Engineering a nanobody against ClpS

The target was the ATP-dependent Clp protease adaptor protein ClpS from Bacteroidota.

Target sequence: MAFEYQTDTKTLVLEELTSLKSIVLYNDDVNTFDWVIESLMQVCGHTAEQAEQCAWITHLKGKCEVKNGTYEELEPMCTELLNRGLSAEIH

Starting nanobody, numbered sequentially: EVQLVESGGGLVQPGRSLTLSCAASGSSSDLNTMGWYRQAPGKQRELVAAINGGRTKYADSVKGRFTISRDNAKNSIYLQMNSLRPEDTALYYCARTELFNADVAYWGQGTQVTVSS

Backbone model:
Amino acid sequence: MAFEYQTDTKTLVLEELTSLKSIVLYNDDVNTFDWVIESLMQVCGHTAEQAEQCAWITHLKGKCEVKNGTYEELEPMCTELLNRGLSAEIH
Amino acid sequence: EVQLVESGGGLVQPGRSLTLSCAASGSSSDLNTMGWYRQAPGKQRELVAAINGGRTKYADSVKGRFTISRDNAKNSIYLQMNSLRPEDTALYYCARTELFNADVAYWGQGTQVTVSS
């Protein structure tokens, strides 16, 4: 009985680079709704309606996925959210 | 510290209306979220409606029937409850959070709403 192995450092790196990730926004007790909404619109490209929906979800449920993409697409957005004082991570 | 005082609960027939009020003591700002939650016997507490600035959020079960409003000058929120149903029977709580925080910071004592013939 033979097994196929797919172990290649380049393949694993390519899969990681092309896999879809998400930015998750967390609530906090420092920022206002207005600042969160403005930041999602300016940084993540949300419409006003999308940003308000995400703000409500984050506020009420503690967290919300606010953008999907590759790590390369998301990293500068997540960094800017952090620079704005928001609590965000890439998952 | 914030104290929240609810009023306006009572016994009403199905299809009728009630208005709940909640007055908050202490500092007032529409930067904080205020809202109404309810808990029926044996059920978990659930959000009914919330307001932050001019933005509102409603539970699906009450959309189109209930309206939350805020009067910043009176440091108060209101819940207009129309077309009441027996399943709206619950203890209704006023709540306030601090800024963009998921955890409710202050709760009122609750006001009972009972919808029955």
């Amino acid at each position: 009985m033979a097994f196929e192995y797919q172990t290649d450092t380049k393949t694993l790196v390519l899969e990681e680079l092309t896999s879809l990730k998400s930015i998750v926004l967390y609530n906090d007790d420092v920022n206002t709704f207005d600042w969160v909404i403005e930041s999602l619109m300016q940084v993540c490209g949300h419409t006003a309606e999308q940003a308000e929906q995400c703000a409500w979800i984050t506020h009420l449920k503690g967290k919300c996925e606010v953008k999907n993409g590759t790590y390369e697409e998301l990293e500068p957005m997540c960094t800017e959210l952090l620079n704005r004082g928001l609590s965000a991570e890439i998952h | 510290e914030v104290q929240l005082v609810e009023s306006g609960g009572g016994l009403v027939q199905p299809g009728r209306s009630l208005t709940l009020s909640c007055a908050a003591s202490g500092s007032s700002s529409d930067l904080n979220t205020m809202g109404w939650y309810r808990q029926a016997p044996g059920k978990q507490r659930e959000l009914v409606a919330a307001i932050n600035g001019g933005r509102t959020k409603y539970a699906d079960s009450v959309k189109g029937r209930f309206t939350i409003s805020r009067d910043n000058a009176k440091n108060s929120i209101y819940l207009q409850m129309n077309s009441l149903r027996p399943e709206d029977t619950a203890l209704y709580y006023c709540a306030r959070t601090e800024l963009f925080n998921a955890d409710v910071a202050y709760w009122g004592q609750g006001t009972q709403v009972t919808v029955s013939s």

All structures and binding effects described here were predicted by computation, not measured.

The first mutant carried T97S in the nanobody's CDR3, where threonine lay against target His59 and hydrogen-bonded to it. With serine in place, predicted binding was stronger than at the start. Ser97 only grazed His59, while binder Ala102 traded a backbone bond with His59 for contact with target Asn27, suggesting that the loop had resettled. This mutant became the reference, the design on which further changes were built and judged.

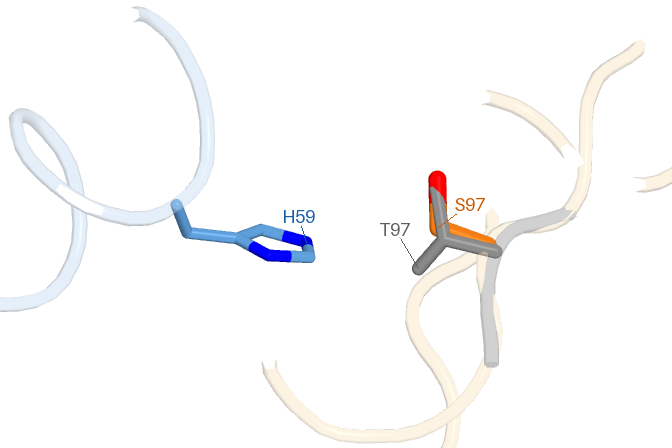
T97S beside target His59, with the old side chain gray, the new one orange and the target blue. These views use one predicted model apiece and draw its polar contacts as dashes; the text goes by what most predictions agree on, which may be fewer bonds.

L31D in CDR1, K57Y in CDR2 and F100L in CDR3 came together. On the target, Leu31 had touched Thr32, Lys57 had touched Trp56, and Phe100 had filled a pocket lined by Leu25, Asn27, Asp28, Phe33, Val36, Ala55, Thr58 and His59. The predicted effect was strongly unfavorable. Tyr57 added target Leu60, but Leu100 filled less of the pocket and Asp31 sat near the like-charged target Asp34. Either might have contributed.

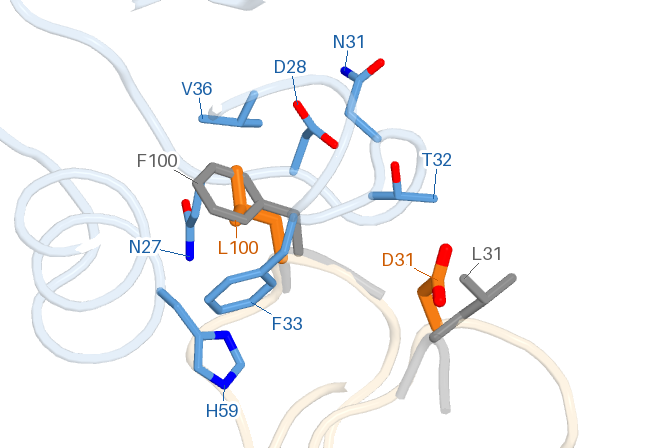
F100L and L31D with target Asn27, Thr32, Phe33 and Val36.

K57I alone replaced the lysine resting on target Trp56. The computed verdict was that it made little difference. Isoleucine reached target Leu60 as well as Trp56, but this extra nonpolar contact apparently offered no net gain, and lysine stayed.

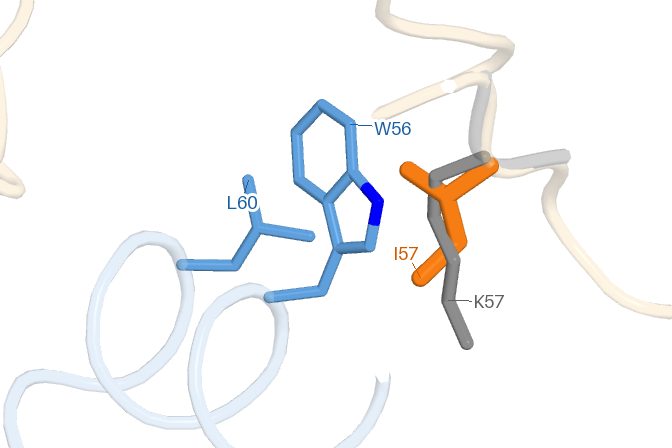
K57I with target Trp56 and Leu60.

R55H changed a CDR2 arginine that formed a salt bridge with target Asp34 and lay against Ile37, Glu52 and Trp56. This mutant's modelled binding was weaker than that of the reference. Histidine kept the packing, added target Phe33 and hydrogen-bonded to both acidic residues, but a mostly neutral ring probably could not replace arginine's charge.

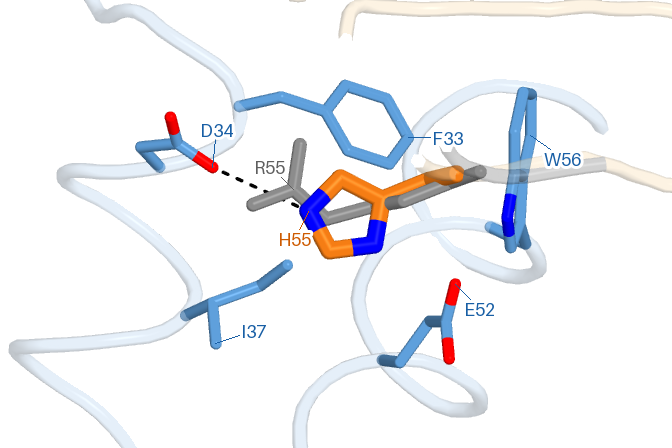
R55H with target Phe33, Asp34, Ile37, Glu52 and Trp56.

T33Y, F100I and N101H altered the pocket residue and two polar positions. Thr33 in CDR1 had touched target Trp56 and bonded to His59, while Asn101 in CDR3 had met target Asp28, Asp29 and His59. The combination appeared highly detrimental to predicted binding. No reliable bound structure emerged, leaving the cause unresolved.

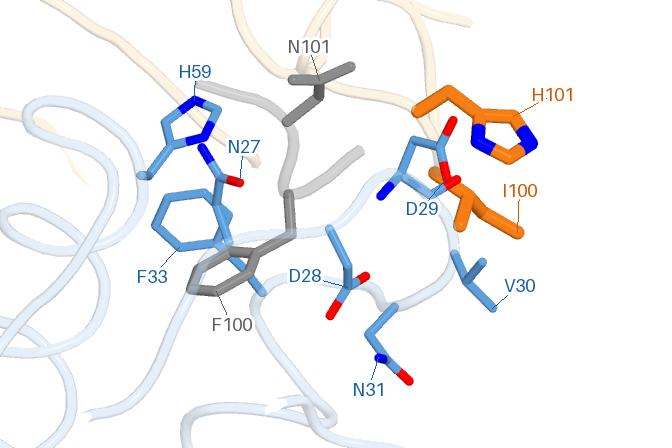
F100I and N101H laid onto the reference pose, near target Asp28, Asp29 and Phe33.

F100S changed only the pocket-filling phenylalanine. With serine there, computed binding was far weaker than for the reference. Ser100 made hydrogen bonds to target Asp28 and Asn31 but lost the ring's packing, which suggested that the pocket needed nonpolar bulk.

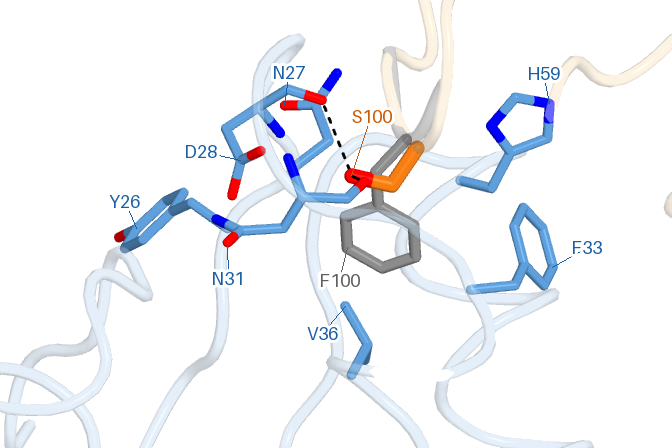
F100S with target Asp28, Asn31, Phe33 and Val36.

F100L was next paired with A102G, altering the pocket residue and the CDR3 alanine that touched target Asn27. The predicted effect was very unfavorable. The complex could not be modelled with confidence, so contacts offered no explanation.

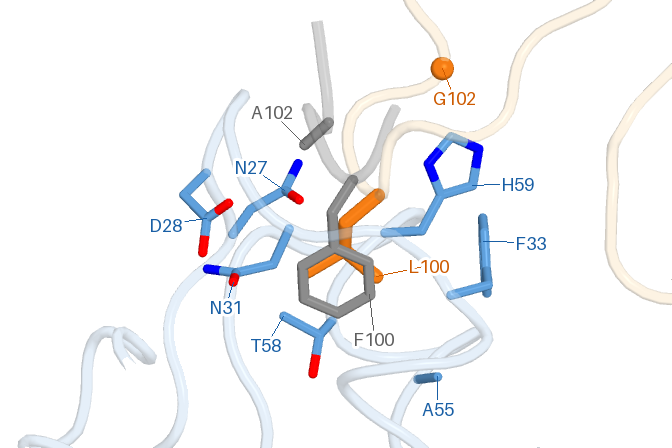
F100L and A102G with target Asn27, Phe33, Thr58 and His59.

R55H, F100N and A102Y replaced the residues that met target Asp34, the pocket and Asn27, respectively. The computed verdict was a large loss. His55 again formed hydrogen bonds instead of a salt bridge, Asn100 left the pocket for target Asp29, and Tyr102 lay against target Leu60, Lys61 and Gly62. Binder Leu99 and Asn101 also lost contacts, so CDR3 had probably been displaced.

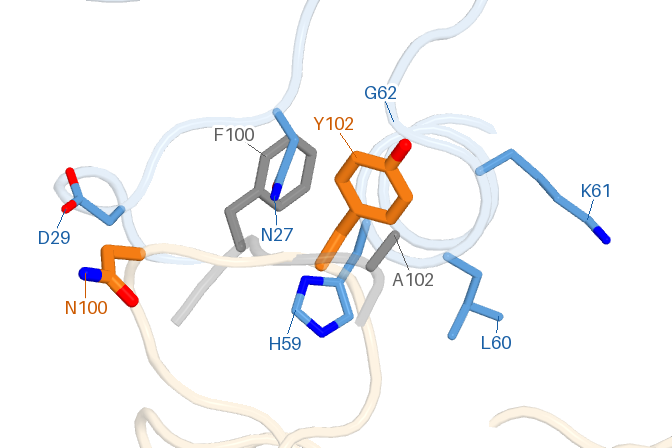
F100N and A102Y near target Asp29, Leu60 and Lys61, with the old binder laid onto the new pose.

A50I, L99N and A102S followed. Ala50 in CDR2 had touched target Trp56, Leu99 in CDR3 had covered target Asp29 and Val30, and Ala102 had met target Asn27. This mutant's predicted binding fell far below that of the reference. Ile50 gained target Leu60 and Ser102 bonded to Asn27, but Asn99 made only glancing contacts and binder Thr33 lost its bond to target His59. The losses plausibly outweighed the gains.

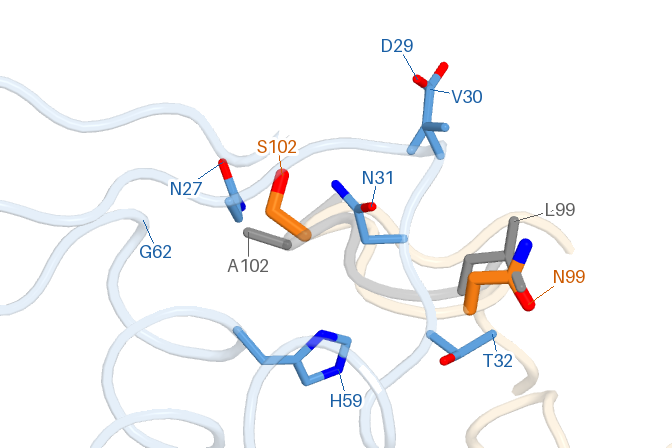
L99N and A102S with target Asn27, Asp29 and Val30.

K57Y, F100L and A102G together changed the residues on target Trp56, in the pocket and against target Asn27. The set appeared beneficial to predicted binding and became the reference. Tyr57 spanned target Trp56 and Leu60, Leu100 occupied the pocket, and Gly102 and Leu99 gained backbone hydrogen bonds to target His59 as Asn101 lost its own. Only Tyr57 distinguished this mutant from the unfavorable F100L and A102G pair, yet it had not rescued F100L alongside Asp31 and Ala102. The changes evidently depended on one another, perhaps because tyrosine steadied a pose that flexible glycine permitted.

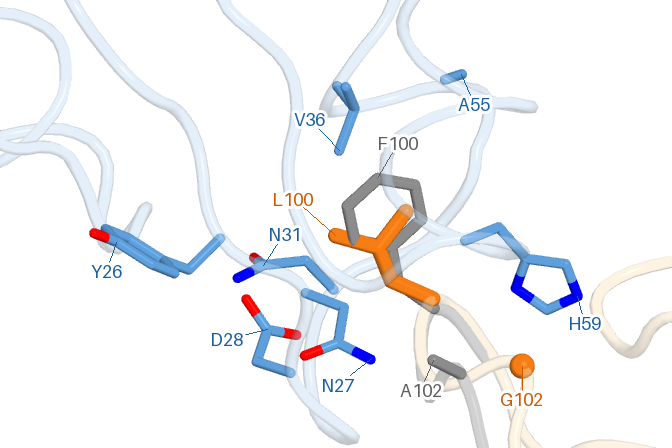
F100L and A102G with target Asn27, Asn31, Val36 and His59.

L31D and Y57M replaced the leucine on target Thr32 and the tyrosine across target Trp56 and Leu60. With both in place, modelled binding was stronger, and this mutant became the reference. Both new residues preserved those contacts, and binder Asn101 gained a hydrogen bond to target Asn27. Asp31 was thus tolerated near target Asp34, although neither change could be credited separately.

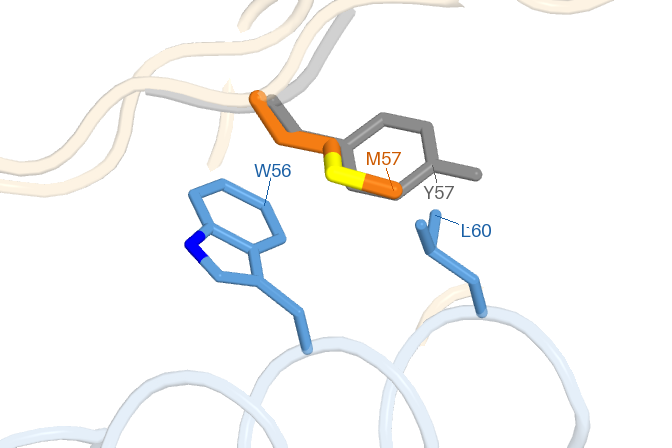
Y57M with target Trp56 and Leu60.

R55Y, M57K and L99G altered the arginine paired with target Asp34, the methionine on target Trp56 and Leu60, and the leucine over target Asp29 and Val30. The computed effect was strongly unfavorable. Lys57 kept methionine's partners, but Tyr55 offered Asp34 only a hydrogen bond, and Gly99 scarcely reached the target. Lost charge pairing and lost packing were both likely causes.

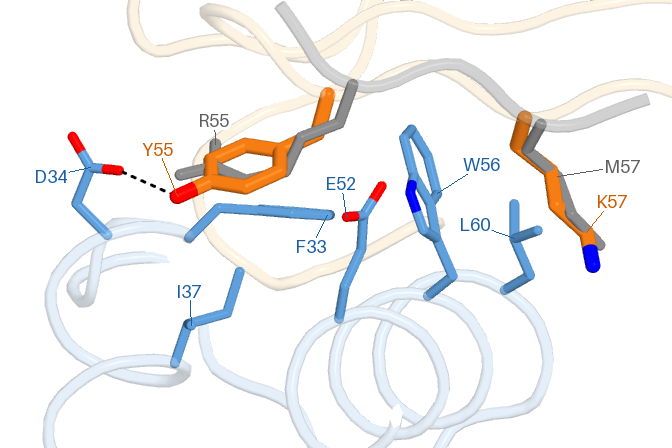
R55Y and M57K with target Asp34, Glu52, Trp56 and Leu60.

T33Q and N101L replaced the threonine bonded to target His59 and the asparagine now bonded to target Asn27 and Asp29. The predicted verdict was severely detrimental. No dependable pose was found, so the loss of those bonds remained only a possible reason.

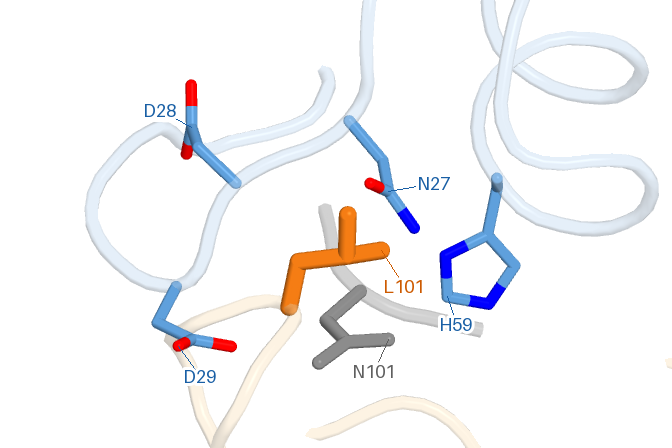
N101L laid onto the reference pose, near target Asn27, Asp28 and Asp29.

I51F, R55N and L100K changed a CDR2 isoleucine that skimmed target Trp56, the arginine paired with target Asp34, and the pocket leucine. This mutant's computed binding was far weaker than that of the reference. Its placement was uncertain, though burying lysine's charge and removing a salt bridge could both have been costly.

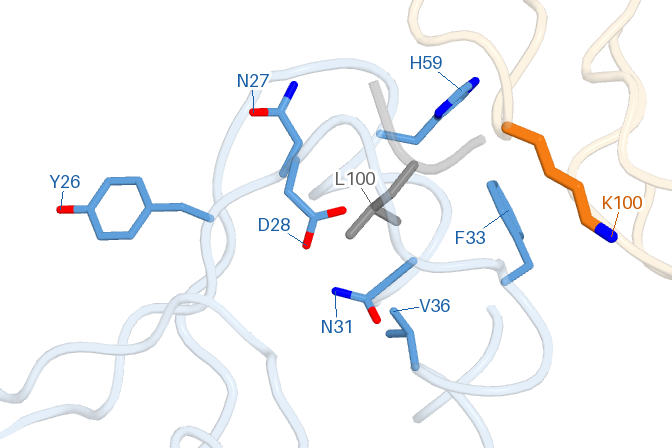
L100K laid onto the reference pose, near target Asn31, Phe33 and Val36.

D31N and N101S replaced the aspartate on target Thr32 and the asparagine bonded to target Asn27 and Asp29. The pair appeared very detrimental to predicted binding. Asn31 in the binder removed the like-charge pairing with target Asp34, but Ser101 lacked asparagine's bonds to Asn27 and Asp29, and binder Leu99 and Gly102 lost theirs to target His59. Ser101 bonded to His59 instead, apparently without compensating.

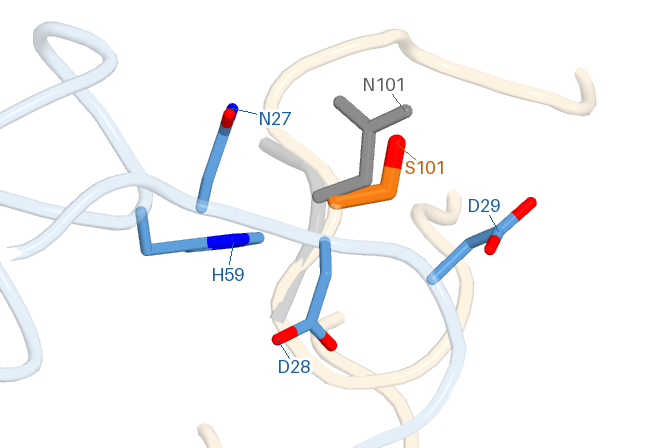
N101S with target Asn27, Asp28, Asp29 and His59.

N101L alone replaced the same partner of target Asn27 and Asp29. With leucine there, predicted binding was far weaker than for the reference. Leu101 made backbone bonds to target Asp28 and His59 but none to Asn27 or Asp29, and binder Leu99 lost its bond to His59. This isolated change pointed to asparagine's amide as an important anchor.

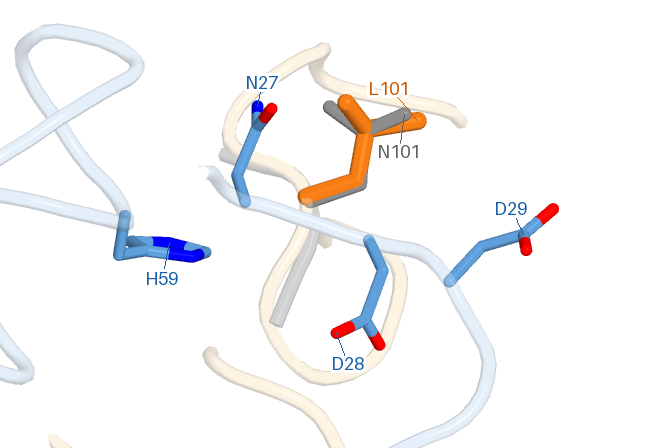
N101L with target Asn27, Asp28, Asp29 and His59.

S97L, L100S and G102E changed the serine near target His59, the pocket leucine and the glycine bonded to that histidine. The modelled effect was highly unfavorable. There was no trustworthy pose to inspect, but an emptied pocket and a crowded loop were plausible causes.

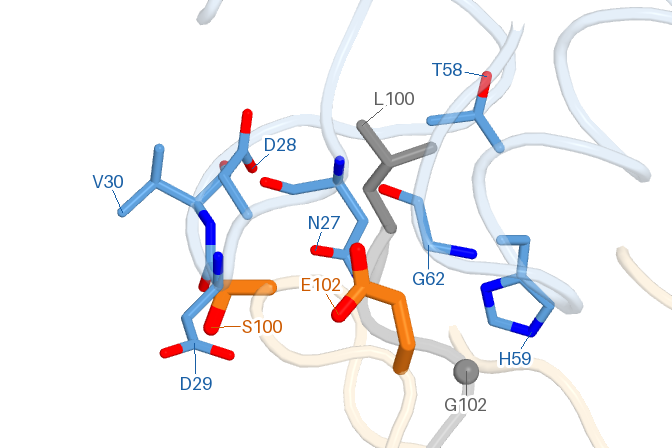
L100S and G102E laid onto the reference pose, near target Asn27, Thr58 and His59.

I51W enlarged the residue that just brushed target Trp56. The computed verdict was essentially neutral, and the reference stood. Tryptophan made equally little contact, suggesting a peripheral position, although binder Met57 lost touch with target Leu60.

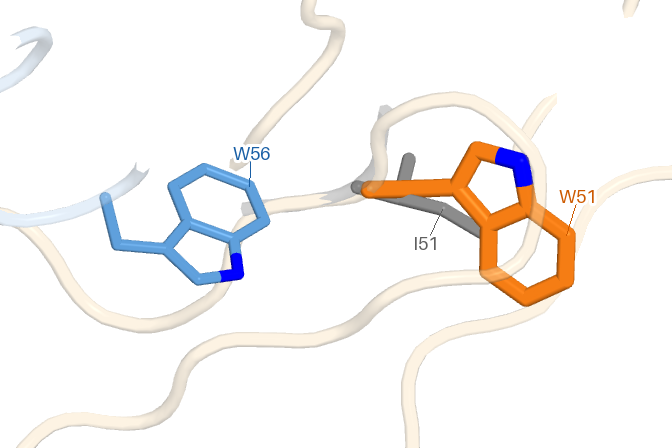
I51W with target Trp56.

The best design overall carried L31D, K57M, T97S, F100L and A102G. It was predicted to bind far better than the starting nanobody, through a confidently modelled interface.

Final sequence: EVQLVESGGGLVQPGRSLTLSCAASGSSSDDNTMGWYRQAPGKQRELVAAINGGRTMYADSVKGRFTISRDNAKNSIYLQMNSLRPEDTALYYCARSELLNGDVAYWGQGTQVTVSS

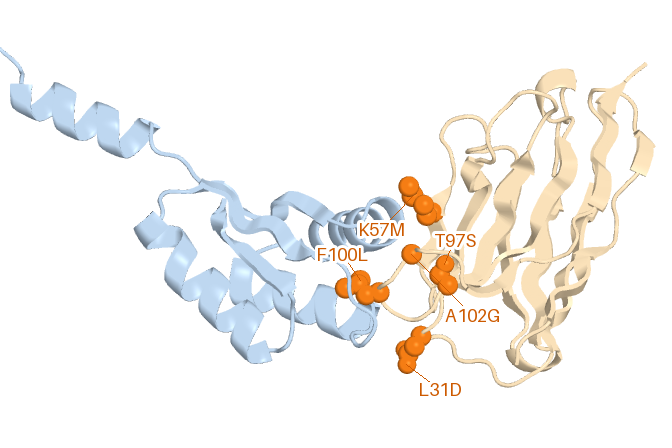
The final complex, with the target pale blue, the binder pale orange and side chains that differ from the start as orange spheres.

For this target, the predictions favored a CDR3 that placed a bulky nonpolar residue 100 in the pocket formed by target Phe33, Val36 and Thr58. Phenylalanine served, whereas leucine succeeded only alongside Gly102 and tyrosine or methionine at binder position 57. They also favored Asn101 for hydrogen bonds to target Asn27 and Asp29, a small serine at position 97, and Arg55 for its salt bridge with target Asp34. Leu99 over target Val30 and Thr33 against target His59 seemed worth keeping, though neither was changed alone.

The predictions disfavored polar or charged side chains at binder position 100, loss of the amide at 101 and loss of the positive charge at 55. Extra bulk at 51 brought no predicted benefit, and the results at 57, 100 and 102 argued for judging those positions together.